# Redesigning a Minibinder Against RteC

The target is the RteC protein from Bacteroidales, given here as a sequence that may be a single domain of it.

Target sequence: MFLQKTLAIINAELNLLDLRIKHPEPFQQQKERTSISPLYLTTETYLVEIMEIVSGLFLSKRIVTHTGAESPLTEIGRAFEHLFNIKLGDIHKKHESVISRKPSKVTEFLDTLRKAITKESKNKGYL

Starting minibinder: SKKKKKKLMKQILKSFKKLAKKIEKYYGGKNADEQISKMEDFFNEPDDDHNGMVFPLLDKDGNVVFQVTVILDDD

Backbone model:
């Protein structure tokens, strides 16, 4: 199912690009506008790594909606999709995939982030 | 259906190769061959934990001009 959507997106972009090449109208090319985040992931990032962050934020209970209620997992996940211009797919299923991994993997990316911060702190003389 | 999934992967890779090369030509970016190779490796990767990946295509200045997320989940 998701693979069919991916194929449709790629084919749609191919068609749009062919039209832009053949009919380069300056004002139409400037699309417009949706509010698009300036941040993107590198090619080395797997979706499960982003989901570790999303799952951790959800489980921390520190994220709330505008009403002050605890945020649902899906709202946190959709915010990260917007932030990095990605799709996570079924967010609940991806969350389960994170927490069901082998113990050595369950927080693998979070541990990478922790080590990166600690290394920088040490390199600057605070540790 | 593993047969249907494998067929879709082949179609995706074929279309993505075509798109990546056109974007490289039109926008001047230099990462098309890298992204095509990454997608080939991703589709052939045996690790079940790696069920989704992102493939950005760049212009000559390094800005993302198109990005696609490939999700291997059966949903």

All structures and binding outcomes described here are computed predictions, not measurements.

## I12F

The starting design is the first parent. Its Ile12 sits on helix 1 and packs against Leu3, Thr6 and Leu7 on a helix of the target. The mutation I12F swaps this branched aliphatic side chain for a larger, aromatic one.

The candidate is predicted to impair binding severely, so the parent stays. The model gives no dependable placement for Phe12. A likely reason is size: the ring may be too bulky for the space that isoleucine fills.

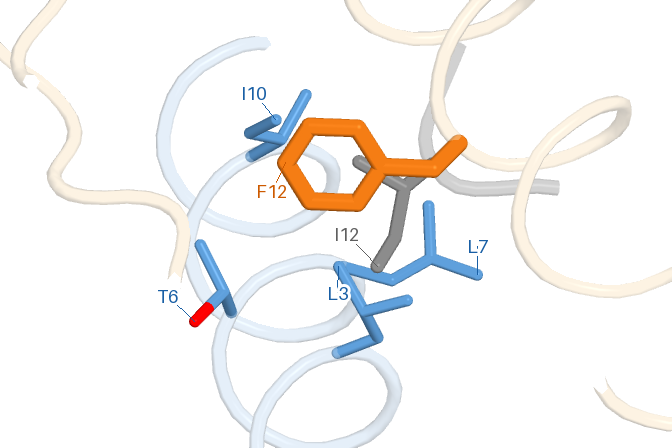
Close-up of I12F, with the old side chain in gray, the new one in orange and the target's Leu3, Thr6, Leu7 and Ile10 in blue. Each close-up shows one of several predicted models, with close polar atoms joined by dashes; the text counts only contacts that most of the models share.

## D73N

Asp73 lies in the loop near the binder's C-terminus. It rests against the target's Phe2 and forms a salt bridge with the target's Lys94. D73N keeps the side chain's size and polarity but removes its negative charge.

This candidate scores below the parent in the predictions and is not carried forward. Asn73 only grazes Phe2, and the link to Lys94 is gone. The loss probably reflects the missing charge, since a neutral amide cannot form a salt bridge with lysine.

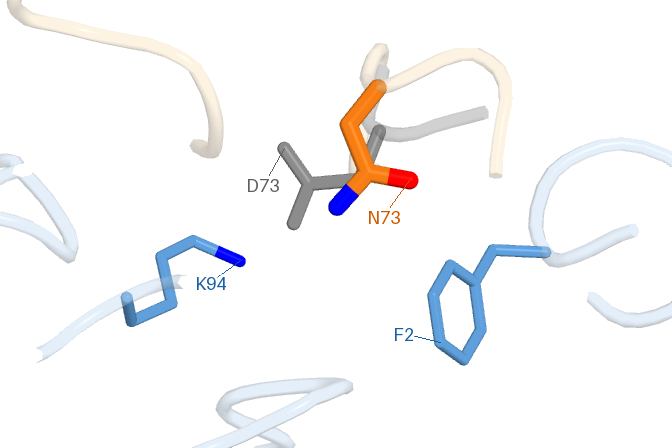
Close-up of D73N beside the target's Phe2 and Lys94.

## L8D and T69F

Two mutations arrive together. Leu8, on helix 1, packs against the target's Leu3 and Gln4. Thr69, on strand 2, touches the target's Leu47 and Lys87; its backbone hydrogen-bonds to Thr6, and its side chain hydrogen-bonds to the backbone of Lys87. L8D puts a negative charge beside Leu3, while T69F replaces a small polar side chain with a large aromatic one.

The pair is predicted to be highly damaging, and the parent is retained. Neither new residue has a placement that can be trusted. Either change could plausibly hurt, one through charge and the other through bulk, but the candidate cannot show which matters more.

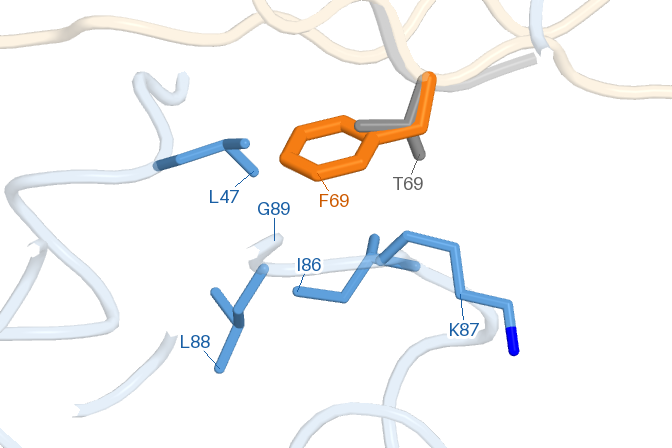
Close-up of T69F, with the variant laid onto the earlier design's pose, near the target's Leu47, Ile86, Lys87, Leu88 and Gly89.

## E45Y

Glu45 sits in the loop after helix 2 and makes only slight contact with the target's Tyr46. E45Y trades its charge for an aromatic ring, which might in principle stack on that tyrosine.

The mutation is predicted to be deleterious, and the parent remains in place. Tyr45 finds no lasting contact with the target, and the binder's Asp49 loses its contact with the target's Arg101. One possible reading is that the larger ring disturbs the loop, though the contacts alone do not prove it.

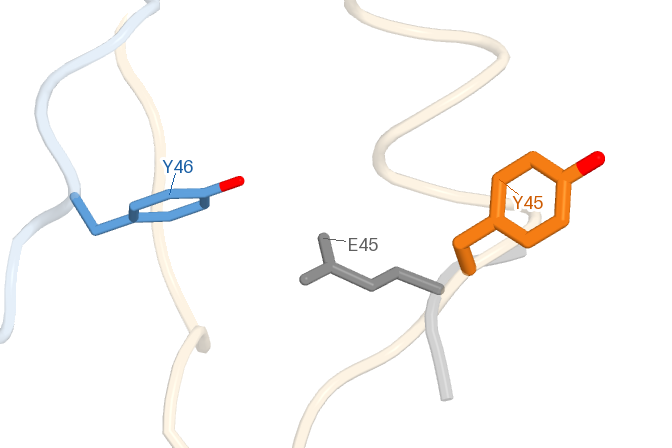
Close-up of E45Y beside the target's Tyr46.

## I71L

Ile71, on strand 2, packs against the target's Phe2 and Lys87. I71L keeps the side chain aliphatic and the same size, changing only where it branches.

The mutation is predicted to be neutral, and the parent is kept. Leu71 still covers Phe2 but exchanges Lys87 for the target's Leu88. Elsewhere, the binder's Gly52 loses its backbone pairing with the target's Leu47, and Thr69 loses its contact with that same leucine. Similar size and greasiness probably explain why the swap is tolerated.

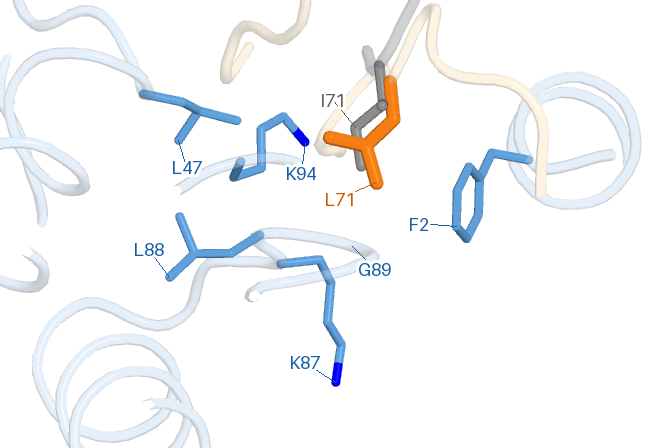
Close-up of I71L near the target's Phe2, Leu47, Lys87, Leu88, Gly89 and Lys94.

## S15K and I71F

Ser15, on helix 1, hydrogen-bonds to the target's Asn11. S15K replaces it with a long, positively charged side chain. At the same time, I71F puts an aromatic ring where Ile71 packs against the target's Phe2 and Lys87.

Together the mutations are predicted to impair binding, and the parent stands. Neither Lys15 nor Phe71 is placed with confidence. Both side chains are larger than those they replace, so crowding is a fair suspicion, but the two effects cannot be separated.

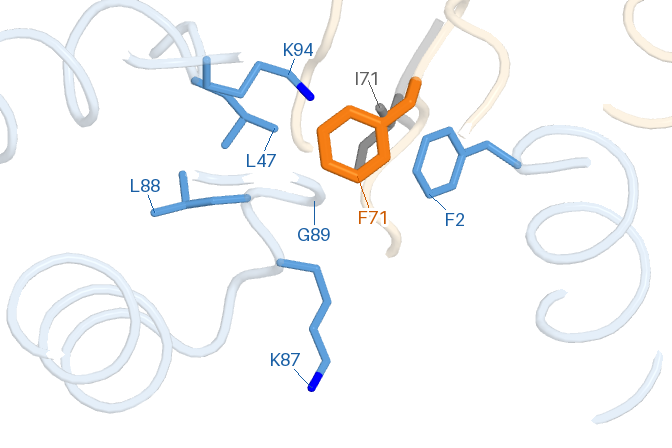
Close-up of I71F near the target's Phe2, Leu47, Lys87, Leu88, Gly89 and Lys94.

## P56I and Q67N

Pro56, on strand 1, packs against the target's Thr43. Gln67, on strand 2, uses its side chain to hydrogen-bond to the backbone of the target's Asn85. P56I introduces a flexible aliphatic side chain, and Q67N shortens the amide by one carbon.

The pair is predicted to improve binding, and this candidate becomes the parent. Asn67 keeps the hydrogen bond to Asn85 and adds packing against the target's Tyr40, while Ile56 only brushes Leu41 and Thr42. The binder's Ile71 gains contact with Gly89, and its Val68 loses Ile10. The shorter amide may suit this spot, but the benefit cannot be assigned to either mutation alone.

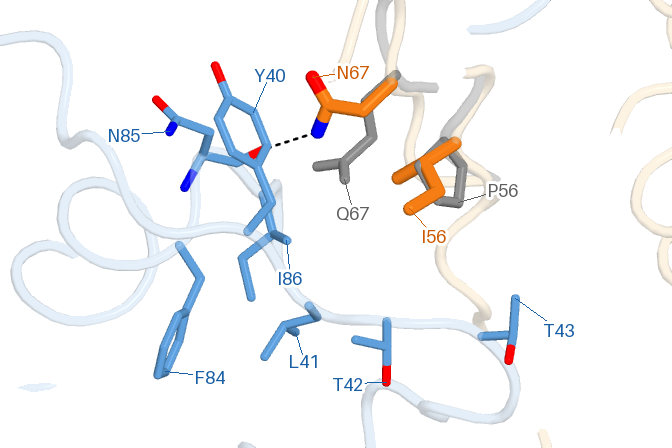
Close-up of Q67N and P56I near the target's Tyr40, Leu41, Thr42, Thr43, Phe84, Asn85 and Ile86.

## K5N and L19R

Both positions are on helix 1. Lys5 packs against the target's Leu3, and Leu19 packs against Ile10, Glu13 and Leu14. K5N shortens a side chain and removes its charge; L19R places a positive charge in a largely greasy patch that also holds an acidic residue.

The candidate scores far below the parent in the predictions and is set aside. Neither new side chain has a reliable position. The likelier culprit is arginine's charge beside Ile10 and Leu14, although K5N may contribute.

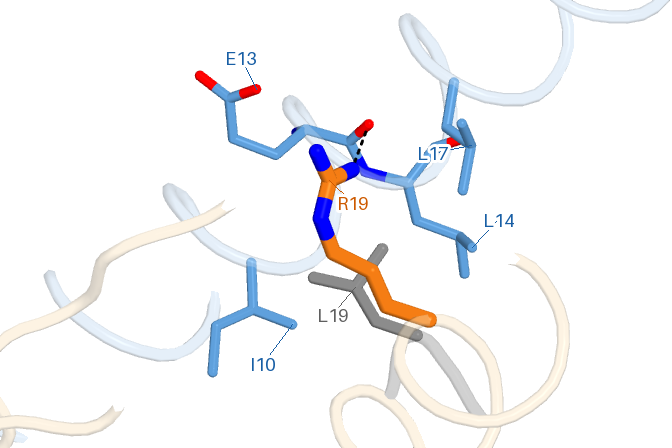
Close-up of L19R near the target's Ile10, Glu13, Leu14 and Leu17.

## I12V

Ile12 again faces the target's Leu3, Thr6 and Leu7. I12V removes a single carbon and keeps the side chain branched and nonpolar.

The mutation is predicted to be tolerated, with no real change, so the parent is kept. Val12 holds on to Leu7 only. The binder's Tyr26 picks up Leu17, while Lys5 loses Leu3 and Ile71 loses Gly89. Valine probably passes because it stays nonpolar without adding bulk.

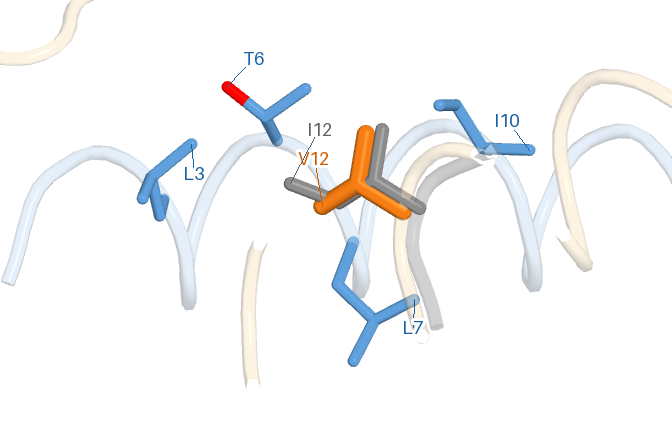
Close-up of I12V near the target's Leu3, Thr6, Leu7 and Ile10.

## I12V and K18E

The same valine now comes with a second helix 1 mutation. Lys18 packs against the target's Leu14, and K18E reverses its charge.

This pair, too, is predicted to be neutral, and the parent does not change. Val12 again touches only Leu7, and Glu18 keeps the contact with Leu14. Tyr26 gains Leu17, and Lys5 loses Leu3. Lys18 has no charged partner on the target, which may be why reversing its charge matters so little.

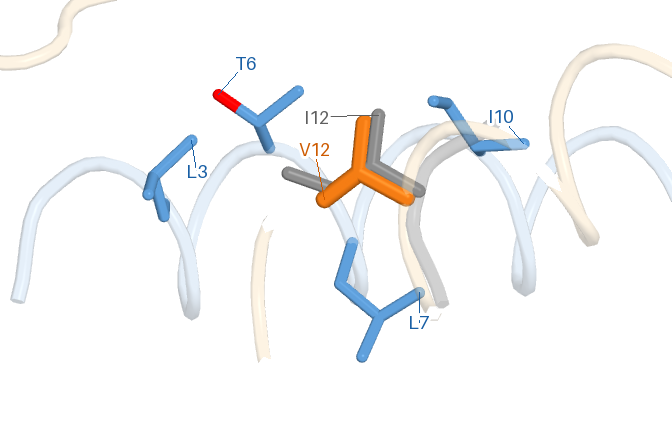
Close-up of I12V, from the candidate that also carries K18E, near the target's Leu3, Thr6, Leu7 and Ile10.

## G52Y

Gly52 begins strand 1, where its backbone pairs with that of the target's Leu47. G52Y adds a large aromatic side chain to a residue that had none.

The mutation is predicted to be damaging, and the parent holds. Tyr52 does make contacts of its own: its side chain hydrogen-bonds to the backbone of Thr45 and packs against Tyr46 and Leu47. However, the backbone pairing disappears, as do Met53's contact with Tyr46, Val54's with Ile86 and Asn67's hydrogen bond to Asn85. Tyr26 gains Leu17 and Ile56 gains Tyr40. The added bulk probably costs more around it than it brings.

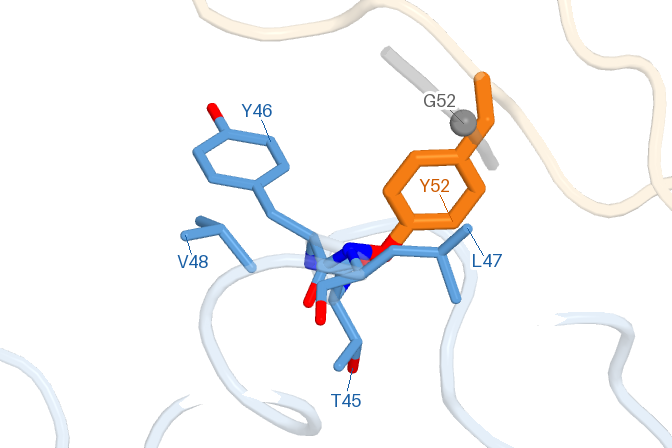
Close-up of G52Y near the target's Thr45, Tyr46, Leu47 and Val48.

## G52F

G52F tests the same glycine, and the same backbone pairing with Leu47, with a ring that lacks tyrosine's hydroxyl group.

Predicted binding is again worse than the parent's, which remains the reference. Phe52 settles against nothing on the target. The pairing with Leu47 is lost, along with Val54's contact with Ile86, Asn67's hydrogen bond to Asn85 and Thr69's contact with Lys87. Bulk at this position is again the simplest explanation.

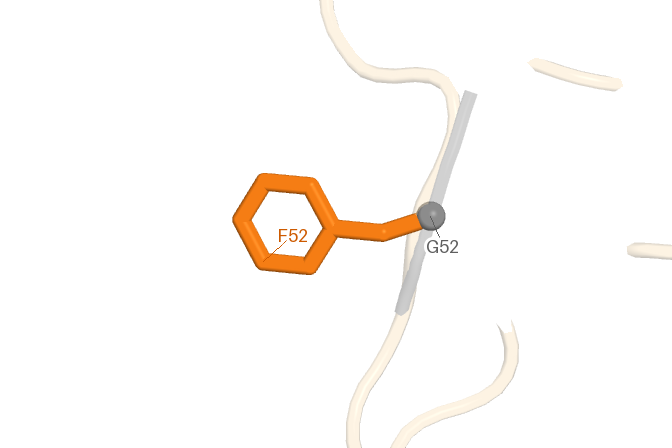
Close-up of G52F, with the old binder laid onto the new pose and no target residue close enough to be drawn.

## I12K

Ile12 still packs against the target's Leu3, Thr6 and Leu7. I12K gives it a long side chain ending in a positive charge.

The mutation is predicted to be severely deleterious, and the parent survives. The model cannot place Lys12 with any certainty. A charge facing mostly nonpolar neighbors is the probable problem.

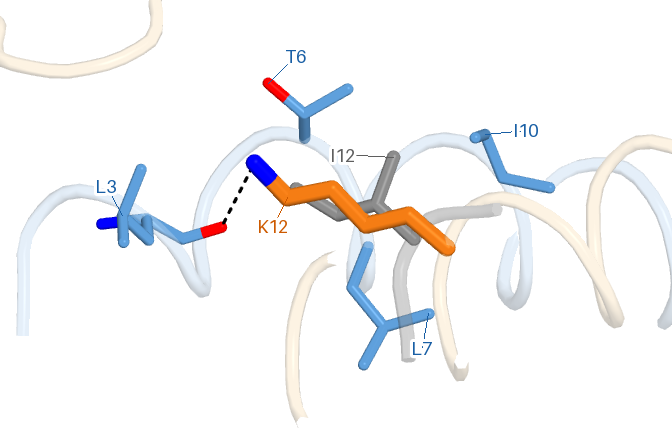
Close-up of I12K near the target's Leu3, Thr6, Leu7 and Ile10.

## E45H and G52S

In the current parent, Glu45 hydrogen-bonds to the target's Tyr46, and Gly52 keeps its backbone pairing with Leu47. E45H swaps the acid for an aromatic, weakly basic side chain. G52S adds only a small polar group.

The combination is predicted to impair binding, and the parent is retained. His45 has no stable contact. Ser52 packs against Leu47, but the backbone pairing is missing. Asn67 loses its hydrogen bond to Asn85, Ile71 loses Gly89 and Asp73 loses Phe2, while Tyr26 gains Leu17. Losing the glutamate's hydrogen bond may contribute, but the two mutations are not tested apart.

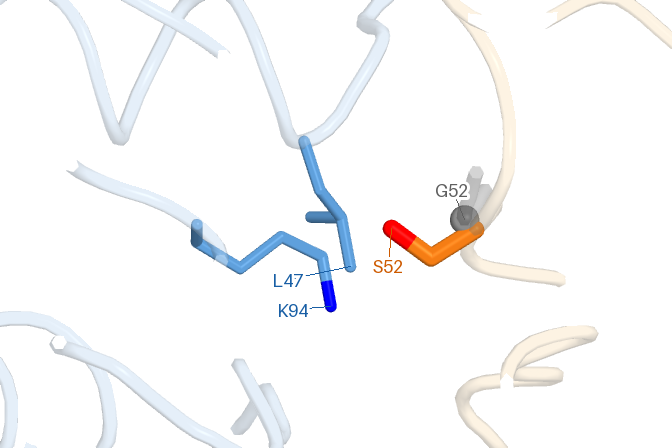
Close-up of G52S near the target's Leu47 and Lys94.

## V64E

Val64, in the loop before strand 2, packs against the target's Tyr40. V64E replaces a compact nonpolar side chain with a longer, negatively charged one.

The candidate is predicted to bind far worse than the parent and goes no further. Glu64 has no trustworthy placement. Most likely, a charged group is a poor substitute for valine against an aromatic ring.

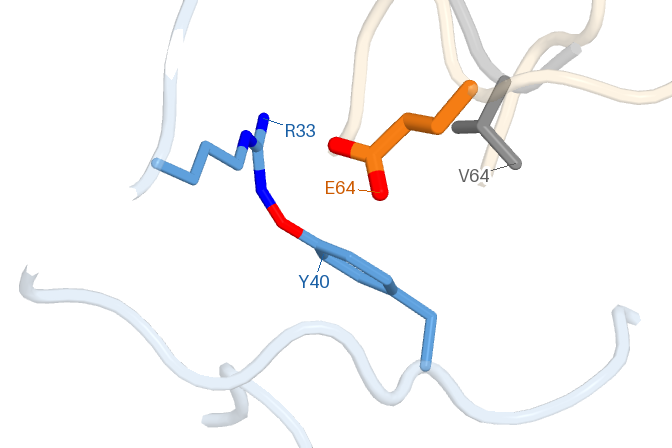
Close-up of V64E near the target's Arg33 and Tyr40.

## T69S

Thr69 touches Leu47 and Lys87, its backbone hydrogen-bonds to Thr6, and its side chain hydrogen-bonds to the backbone of Lys87. T69S trims one methyl group and keeps the hydroxyl.

The mutation is predicted to be beneficial, and the candidate becomes the parent. Ser69 retains both hydrogen bonds and the contact with Lys87, giving up only Leu47. The smaller side chain may simply fit better, though the contacts show no clear gain.

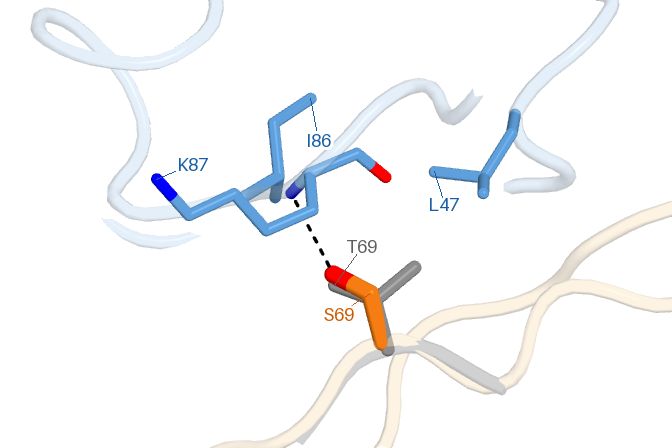
Close-up of T69S near the target's Leu47, Ile86 and Lys87.

## F55S and V68W

Phe55, on strand 1, has no steady contact with the target. Val68, on strand 2, lightly touches Thr6 and Ile9. F55S removes an aromatic ring, and V68W installs the largest one available.

Taken together, the mutations are predicted to be strongly damaging, and the parent stays. Ser55 still touches nothing, yet Trp68 packs against Thr6 and Ile10. Met9 gains Leu3, Ser15 gains Ile10 and Leu19 gains Leu17; Leu8 loses Met1, Tyr27 loses Leu17 and Asn51 loses its hydrogen bond to Ser97. These contacts do not account for so large a drop.

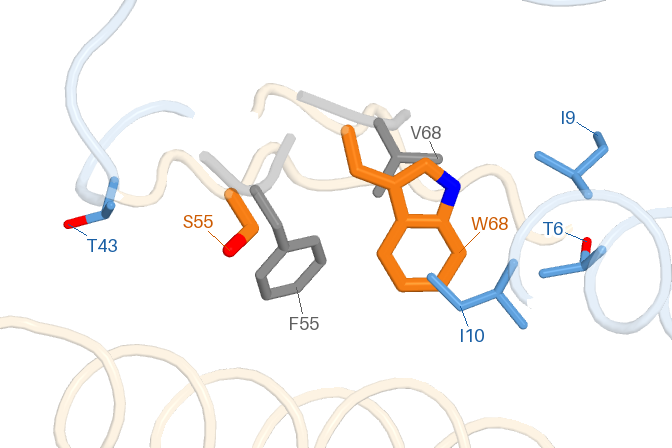
Close-up of V68W and F55S near the target's Thr6, Ile9, Ile10 and Thr43.

## M53K

Met53, on strand 1, packs against the target's Tyr46. M53K offers a side chain of similar length that ends in a positive charge instead of a nonpolar tip.

The mutation is predicted to be highly advantageous, and this candidate becomes the parent. Lys53 keeps Tyr46, adds packing against Thr43 and hydrogen-bonds through its side chain to the backbone of Thr43. Val54's backbone also hydrogen-bonds to Thr43, while Asp75 gives up a hydrogen bond to the backbone of Met1. Lysine's ability to pack and hydrogen-bond at once probably explains much of the gain.

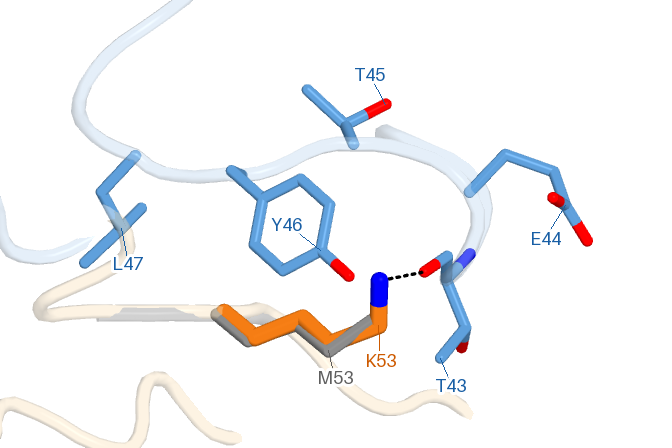
Close-up of M53K near the target's Thr43, Glu44, Thr45, Tyr46 and Leu47.

## K53H and D75N

Lys53 now packs against Thr43 and Tyr46 and hydrogen-bonds to the backbone of Thr43. Asp75, near the C-terminus, packs against Met1 and Phe2, and its backbone hydrogen-bonds to Lys93. K53H substitutes a shorter aromatic side chain, and D75N removes a negative charge.

The pair scores far below the parent in the predictions and is dropped. His53 touches only Tyr46, and Asn75 has no steady contact. Gln35 and Glu45 lose hydrogen bonds to Thr43 and Tyr46, and Phe42 loses Tyr46; Lys38 gains a hydrogen bond to the backbone of Thr43, and Ile71 gains Leu88. Histidine's shorter reach may explain the lost hold on Thr43, but D75N could share the blame.

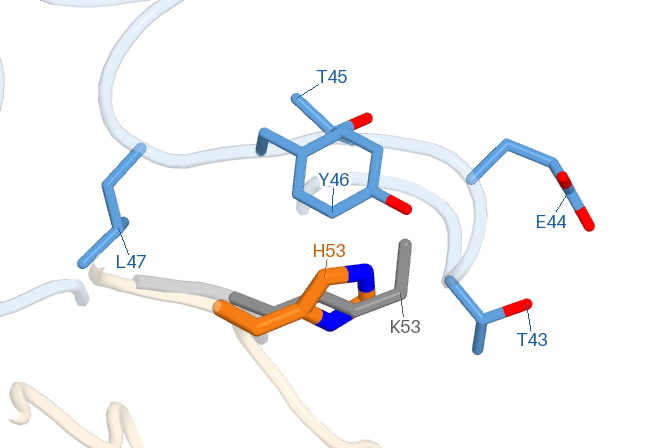
Close-up of K53H near the target's Thr43, Glu44, Thr45, Tyr46 and Leu47.

## The best design

The M53K candidate is the overall best, predicted to bind far better than the starting design. It carries P56I, Q67N, T69S and M53K.

Final sequence: SKKKKKKLMKQILKSFKKLAKKIEKYYGGKNADEQISKMEDFFNEPDDDHNGKVFILLDKDGNVVFNVSVILDDD

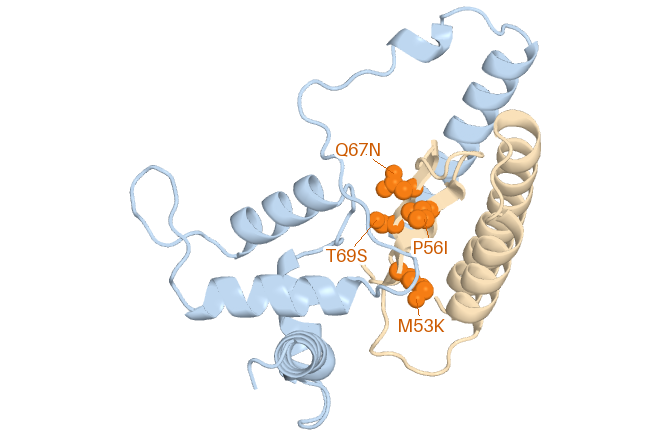
The whole final complex, with the target in pale blue, the binder in pale orange and the side chains that differ from the start shown as orange spheres.

## What this target wants from a binder

The predictions favor a nonpolar face on helix 1, set against the target's Leu3, Leu7, Ile10 and Leu14. Position 12 is the best tested: isoleucine and valine serve equally well, while phenylalanine and lysine are very costly. Leucines at 8 and 19 look right too, although their charged replacements are tried only alongside other mutations. Position 18 is more forgiving.

Strand 1 needs two different things. Position 52 favors glycine, whose backbone pairs with Leu47; tyrosine and phenylalanine both hurt, and serine fails in company with E45H. Position 53 favors lysine, which reaches Thr43 while packing against Tyr46.

On strand 2, position 69 favors a small hydroxyl side chain, with serine ahead of threonine. Position 71 accepts isoleucine or leucine, while phenylalanine is doubtful. Asparagine at 67 and isoleucine at 56 help as a pair. Valine suits position 64, against Tyr40, where glutamate is very damaging.

Near the C-terminus, the target's Lys93 and Lys94 favor acidic partners. Asp73 has direct support; the case for Asp75 is weaker because its mutation is paired with K53H. Glu45 also merits keeping, since tyrosine there is predicted to be harmful.

The changes to avoid are charge in the greasy helix contacts, bulk at position 52 and the loss of acids facing the lysines. New contacts alone are no guarantee: G52Y and the pair containing V68W both gain some and are still predicted to bind worse.